Biochemist: A phenylalanine, flanked by a threonine and an alanine, sits in a loop near the end of our target, a ricin B lectin domain-containing protein from Mycena. The binder is a nanobody, and numbering is sequential along each chain.

Target: MTAIPTDGTAYVMQDGRTTRCVTLGASPATNYAKIGMEVCVAGSTSQQWKAVSTNADGIHFAFASVAAPSTYLSYVSAEIPNSGGQASLYQQSMGHPEPLEFLLQPAPTANMSILYFSNGPGGVLTANTPDTAANPSQPSPLMMEIVTIDSFTFAYTEPSQFWGFTPVA

Starting nanobody: QVQLQESGGGLVQPGGSLRLSCAASGSISIFNFMGWYRQVPGKERELVATILHDRYTYFADSARGRFTISRGNAKNTVYLQMNNLKPEDTAVYYCWSRSPSNPDDQTWGQGTQVTVSS

Predicted complex (target, then binder):
């Protein structure tokens, strides 16, 4: 597990709380398949994300689906938090919009990062708490939320916003 | 040890503007927050504004809409543009930088006085 991925390498992405994996949903409908948090399955290409460097600074990346190449971890722009709201994440094709860029910022937890939505203040990749309904394998939401920072110390405090990258062998 | 040096403070009439500057004596990590706190004598320091990298900004409610913050990464410099100043903005303004992973790893400037009075 590493905090900063390498360009061109595929990873499993896990947050600091749920132990679930970022997963491209199985929906047959469109290139707008939902992305959520599901139980990790070894070898599942729907849980594998290729890091694509988007800036020479080594801390900006987009994440391409291994299962559906040329599509990216993205969101519906009307749902971006710009005043404290939430947004759900969806697969989107490269052709519209441009691949979503994340800025990677070291988290307090070793080998983990905060993933800032690079074109907006305070929005970060967030794993929501799993629904405890009858089917525990149901995807739990993956969202863009306002970063959780202690207003006095200005420290990051929410482990569901801390992300580690495990290379695919 | 990196040191932070503020400049640009002074006396200004209500409704006026000031631009504060802060320069680091050496390299500051691109991961560090930089920003400004202020202190009125007898009170605790309070956040005014912070910036991460060159564009991820936070403002206290009292500053939002009137102040802007920017960061010159090549020179390890942060700027606070203060517009429509009010007497309540009178304080010593401190430049500040902090590691994102260790709140005890932070640096303060010496402070610059801003006085807003008619």

Structural biologist: Every structure and every shift in binding here is a computed prediction, unconfirmed by measurement. The starting nanobody has no reliably placed binding mode.

Biochemist: What does S101T do in the binder's CDR3?

Structural biologist: It is computed to be favorable and gives the current lead. The nanobody now settles on the target, with T101 against target P106. Threonine's extra methyl plausibly suits the nonpolar proline ring.

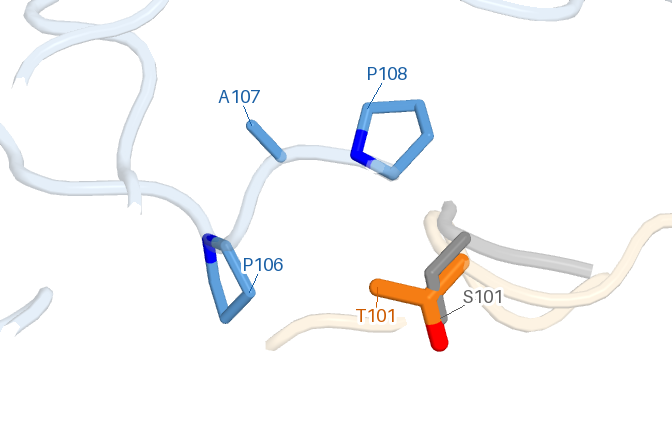
S101T near target P106, A107 and P108, with the old side chain gray, the new one orange and target residues blue. The close-ups each come from a single predicted structure, whose polar contacts are dashed; some don't hold up in repeat predictions, and the text doesn't count them.

Biochemist: And a ring at that position, T101Y?

Structural biologist: The prediction is essentially level, so T101 stays. Tyrosine rests on target P106 just as threonine does, and its extra bulk finds no new partner.

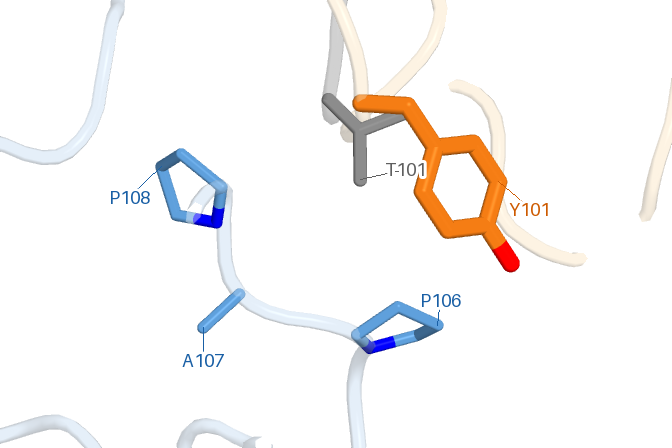
T101Y beside target P106, A107 and P108.

Biochemist: What about Y56F in CDR2?

Structural biologist: This candidate is a better predicted binder and becomes the current lead. Both rings lie against target Y116 and S118, but phenylalanine exchanges a contact with L103 for one with G122. Tyrosine shows no hydrogen bond here, so removing its hydroxyl may spare the cost of burying an unpaired polar group.

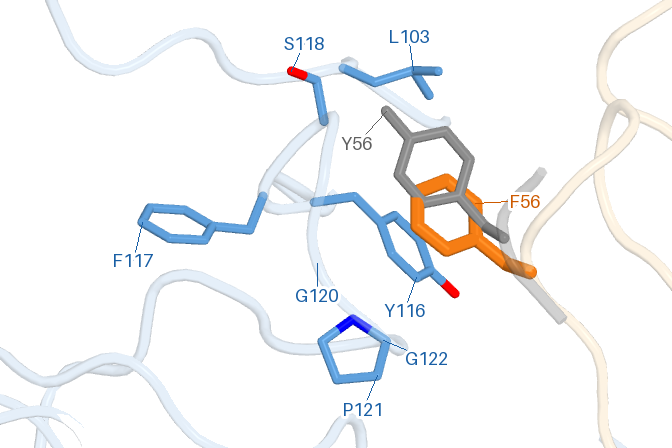
Y56F with target L103, Y116, S118 and G122.

Biochemist: How does F31L/R55E fare, spanning CDR1 and CDR2?

Structural biologist: It is far inferior by the score, and no dependable pose remains. In the current lead, binder F31 touches target I59, Q105 and P106, and its backbone hydrogen-bonds to Q105. Binder R55 hydrogen-bonds to the backbone of target S118 and leans on N119. Leucine offers less surface, while glutamate reverses the charge and cannot donate a hydrogen bond. Either could be responsible.

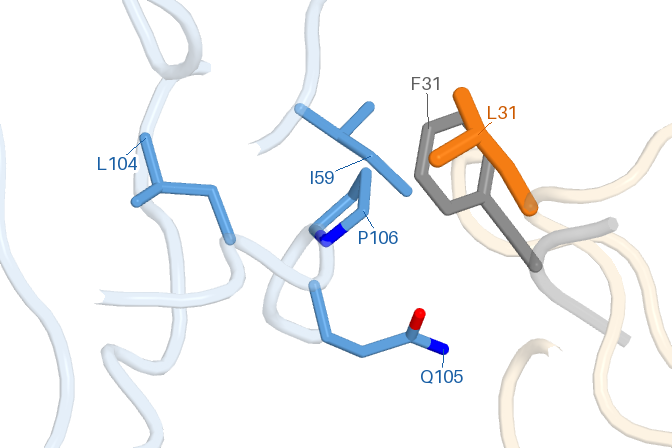
F31L, from F31L/R55E, near target I59, Q105 and P106.

Biochemist: And F56W/P100H, in CDR2 and CDR3?

Structural biologist: That pair is computed to be strongly unfavorable, leaving the nanobody's placement uncertain. Tryptophan may be too large where F56 meets target Y116, S118 and G122. Histidine replaces a proline that rests on target Q105 and restrains the CDR3 backbone. The two effects cannot be separated.

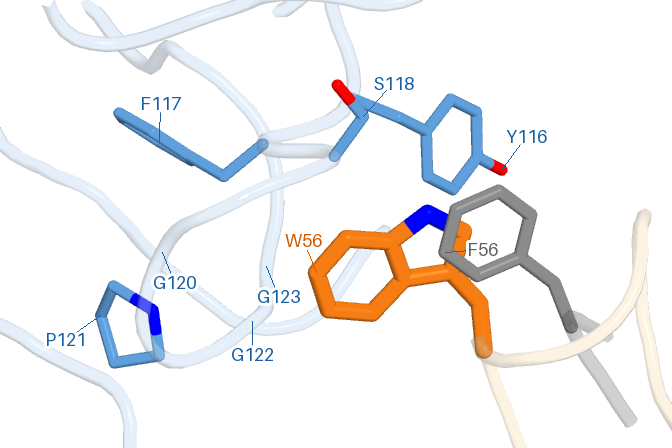
F56W, from F56W/P100H, near target Y116, S118 and G122.

Biochemist: Does R98K in CDR3 change anything?

Structural biologist: It is superior by the score and is carried forward. Arginine hydrogen-bonds to the backbone of target T153 and F154, whereas lysine only grazes those two and A155. Meanwhile, binder F33 gains a contact with target I149. Losing hydrogen bonds hardly explains a gain, but the slimmer side chain may let its neighbors settle closer.

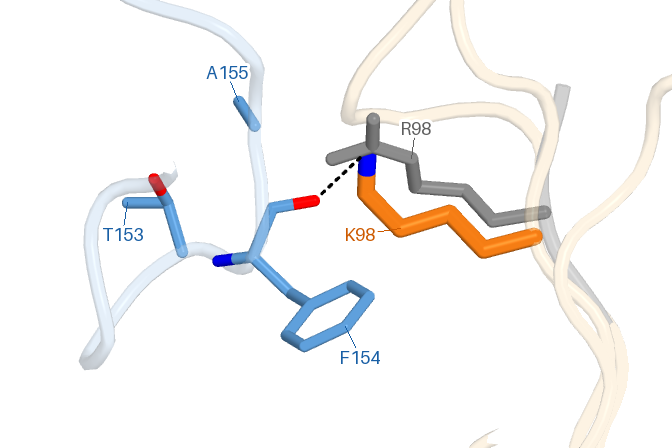
R98K beside target T153, F154 and A155.

Biochemist: What comes of Y58L/T101A, in CDR2 and CDR3?

Structural biologist: A much poorer predicted binder, without a trustworthy pose. In the current lead, binder Y58 lies against target F154, and T101 against target P106. Both side chains shrink, which may weaken two separate footholds at once.

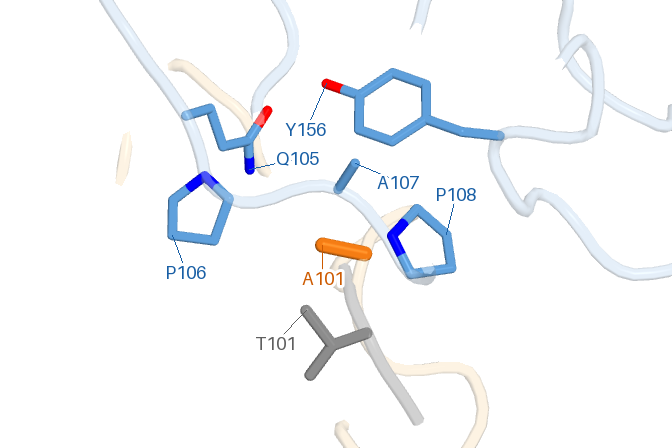
T101A, from Y58L/T101A, near target P106, A107 and P108.

Biochemist: And T101A by itself?

Structural biologist: It is computed to be very unfavorable too. Alanine keeps target P106 and adds A107, and binder P100 gains a backbone-to-backbone hydrogen bond with target Y156. However, binder F33 leaves Y156, and target Q105 loses both its hydrogen bond from binder H53 and its contact with P100. The loop seems to shift at a net cost, so T101 stays.

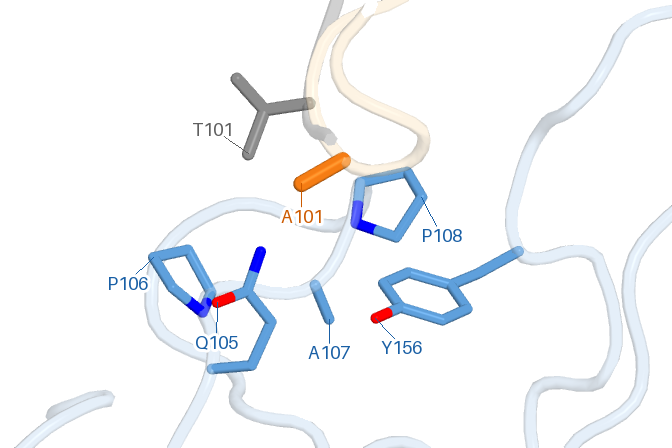
T101A with target Q105, P106, A107 and Y156.

Biochemist: What about W96F, at the base of CDR3?

Structural biologist: By the score it is far inferior. Either ring reaches target F154, but binder H53 and P100 again lose their hold on target Q105. The smaller ring may alter how this version of the nanobody sits, with effects away from the substitution itself.

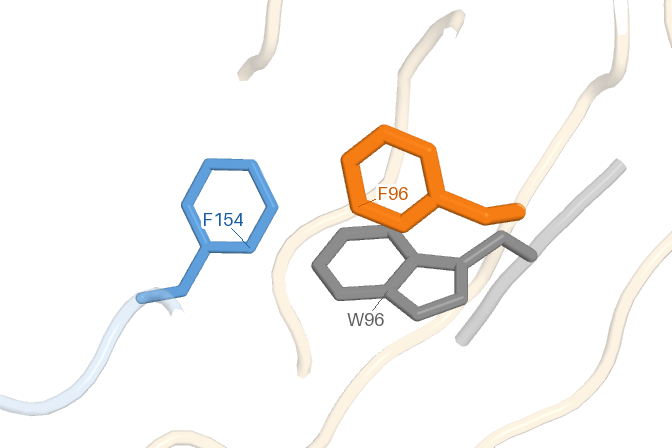
W96F beside target F154.

Biochemist: How does Y58M do in CDR2?

Structural biologist: This candidate is a far poorer predicted binder. Methionine keeps tyrosine's contact with target F154 and adds I149, and binder T101 picks up target A107, while binder P100 slips off target Q105. Those contacts do not readily explain so large a drop.

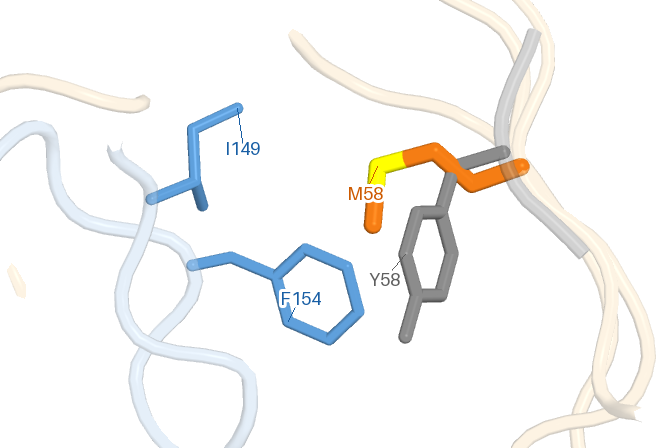
Y58M with target I149 and F154.

Biochemist: And S99N/T101A, both in CDR3?

Structural biologist: The pair is computed to be favorable and becomes the current lead. S99 has no consistent partner, and N99 only brushes target P106, but A101 now spans target P106, A107 and P108. Binder P100 gains target F154 and A155, and binder Y58 moves from F154 to target V147. Binder L47 also leaves F154, and binder F33 leaves target Y156.

Since T101A alone is unfavorable on the same lead, asparagine makes the difference in this pairing, perhaps by reshaping the loop. Its effect without alanine is unknown.

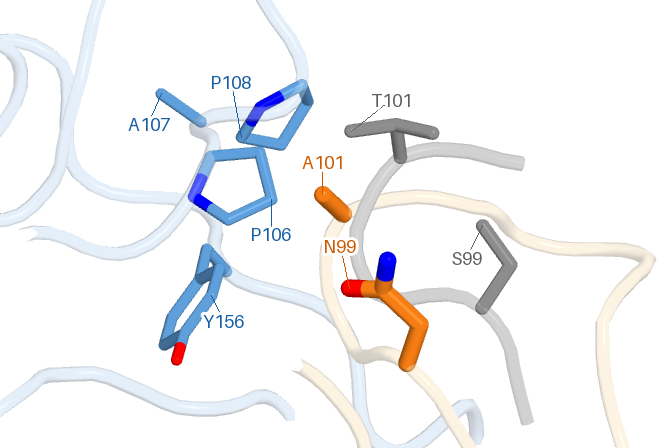
S99N/T101A near target P106, A107, P108 and Y156.

Biochemist: What happens with T50F in CDR2?

Structural biologist: It is computed to be heavily unfavorable, and the pose becomes unreliable. The small T50 already touches target F154, so a phenyl ring probably crowds the space that the target's own ring needs.

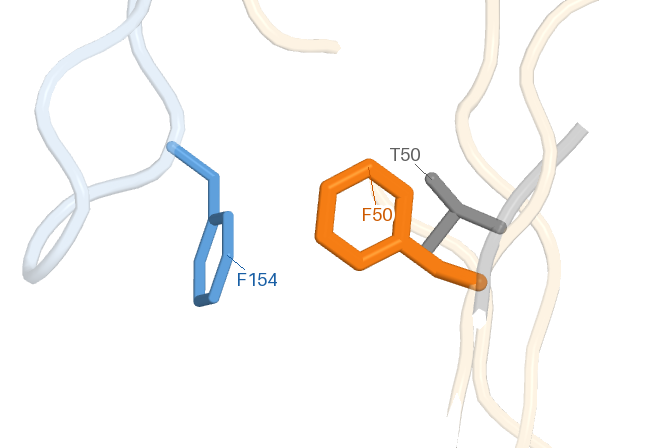
T50F beside target F154.

Biochemist: And F33L in CDR1?

Structural biologist: That gives a much poorer predicted binder, with no convincing placement. Binder F33 bridges target I149 and F154. Leucine is also hydrophobic, but it probably lacks the reach and flat face to cover both.

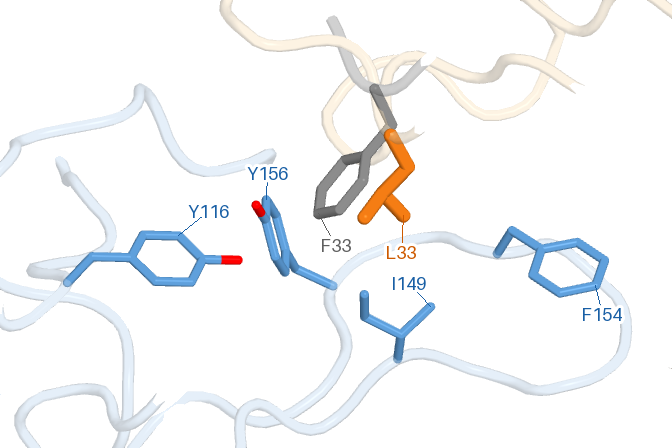
F33L among target Y116, I149, F154 and Y156.

Biochemist: What does Y58L/W96F do to the current lead?

Structural biologist: It is superior by the score, and both substitutions are kept. L58 retains tyrosine's contacts with target V147 and I149, and F96 retains tryptophan's with target F154. The binder's framework now joins in: Y37 hydrogen-bonds to the backbone of target S151, and L47 touches S151 and F154.

Two smaller side chains may let this face approach more closely, though neither can be credited alone. Both appear in unfavorable candidates on an earlier lead, so context matters. Position 58 now faces aliphatic partners, which plausibly suit leucine.

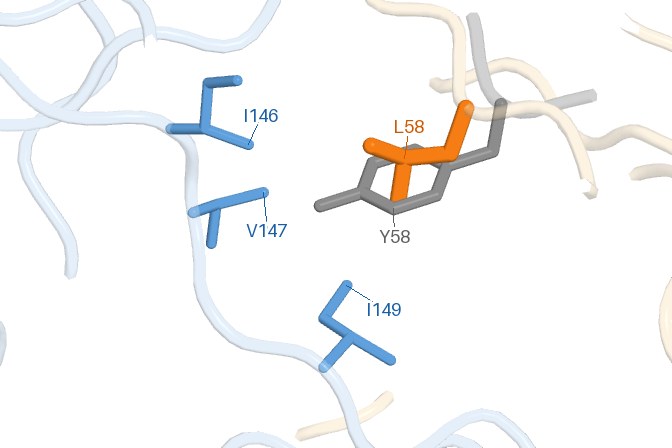
Y58L, from Y58L/W96F, near target I146, V147 and I149.

Biochemist: How about a charge in CDR1, F31E?

Structural biologist: The computed effect is about neutral, and F31 stays. Glutamate touches target P106 as phenylalanine does, so the ring looks dispensable here. That casts some suspicion on R55E in F31L/R55E, although the lead has changed since then.

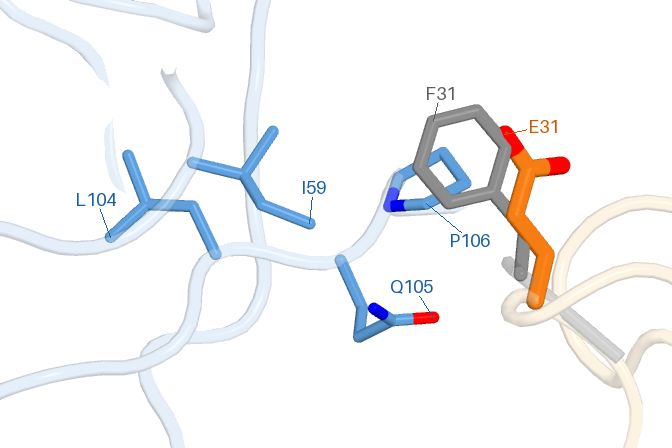
F31E near target I59, Q105 and P106.

Biochemist: And the same charge in CDR2, L52E?

Structural biologist: It is far inferior by the score, and the model no longer settles on a pose. Binder L52 nestles against target Q105 and Y116. A carboxylate there would probably give up its water without finding a positive partner.

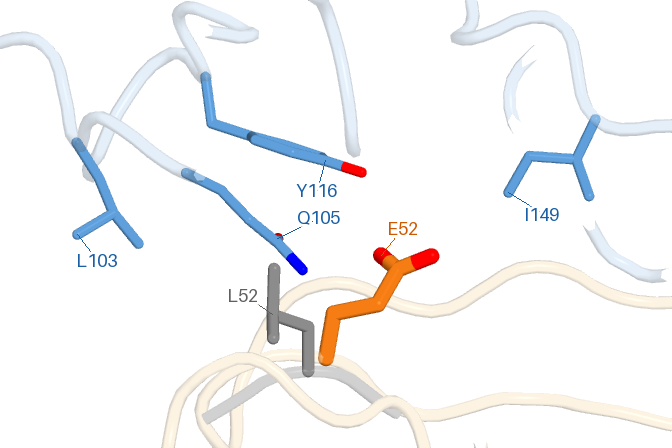
L52E among target L103, Q105, Y116 and I149.

Biochemist: What about F33L/P100R, in CDR1 and CDR3?

Structural biologist: The combination is computed to be sharply unfavorable, with no credible pose. It removes the F33 ring from target I149 and F154. It also replaces P100, which by now touches target I149, F154, A155 and Y156 and shares a backbone hydrogen bond with Y156. F33L alone is already damaging on the previous lead, so arginine's share is unclear.

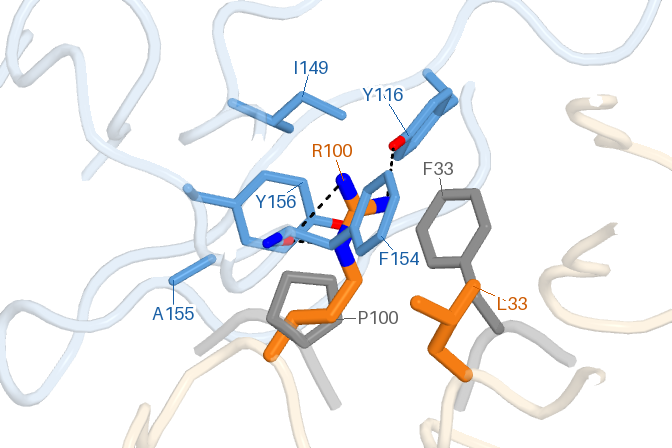
F33L/P100R with target I149, F154, A155 and Y156.

Biochemist: And P100M alone?

Structural biologist: It is a far poorer predicted binder, again with no secure placement. Methionine is nonpolar, so hydrophobicity is evidently not enough. Proline's compact ring probably both fits among target I149, F154 and A155 and holds the backbone in position to pair with Y156.

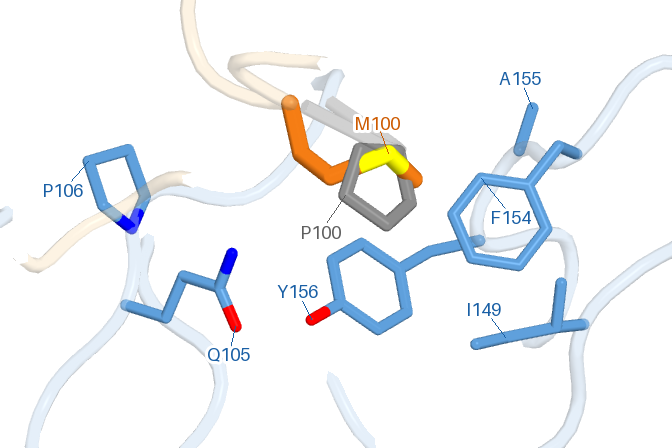
P100M with target I149, F154, A155 and Y156.

Biochemist: Which design comes out best overall?

Structural biologist: The one carrying Y56F/Y58L/W96F/R98K/S99N/S101A. It is a far better predicted binder than the start, with a confidently modelled interface.

Final nanobody: QVQLQESGGGLVQPGGSLRLSCAASGSISIFNFMGWYRQVPGKERELVATILHDRFTLFADSARGRFTISRGNAKNTVYLQMNNLKPEDTAVYYCFSKNPANPDDQTWGQGTQVTVSS

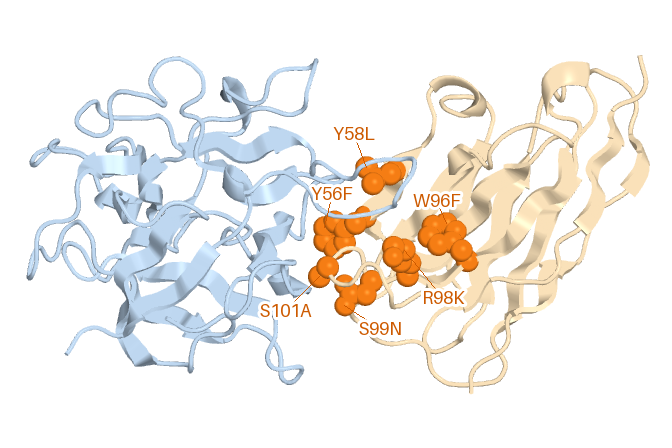
The final complex, with the target pale blue, the binder pale orange and side chains that differ from the start as orange spheres.

Biochemist: So what does this target want from a binder?

Structural biologist: The predictions favor a snug, largely nonpolar enclosure for target F154, built from binder F33, L47, T50, F96, K98 and P100. That means an aromatic ring at 33, a small side chain at 50, lysine over arginine at 98 and proline at 100. Beside it, L58 covers target V147 and I149.

A second patch, around target L103, Q105 and Y116, takes binder L52, H53 and F56, with leucine preferred to glutamate at 52 and a plain phenyl ring at 56. Binder A101 covers target P106 to P108, but is favored only alongside N99. Hydrogen bonds go to the target's backbone, from binder Y37 to S151, R55 to S118 and P100 to Y156.

Position 31 appears tolerant. The predictions disfavor bulk at 50, a negative charge at 52, and trading away the ring at 33 or the proline at 100. They also warn against judging positions 58, 96 and 101 in isolation, since a substitution that is unfavorable in one setting can belong to a favorable pair in another.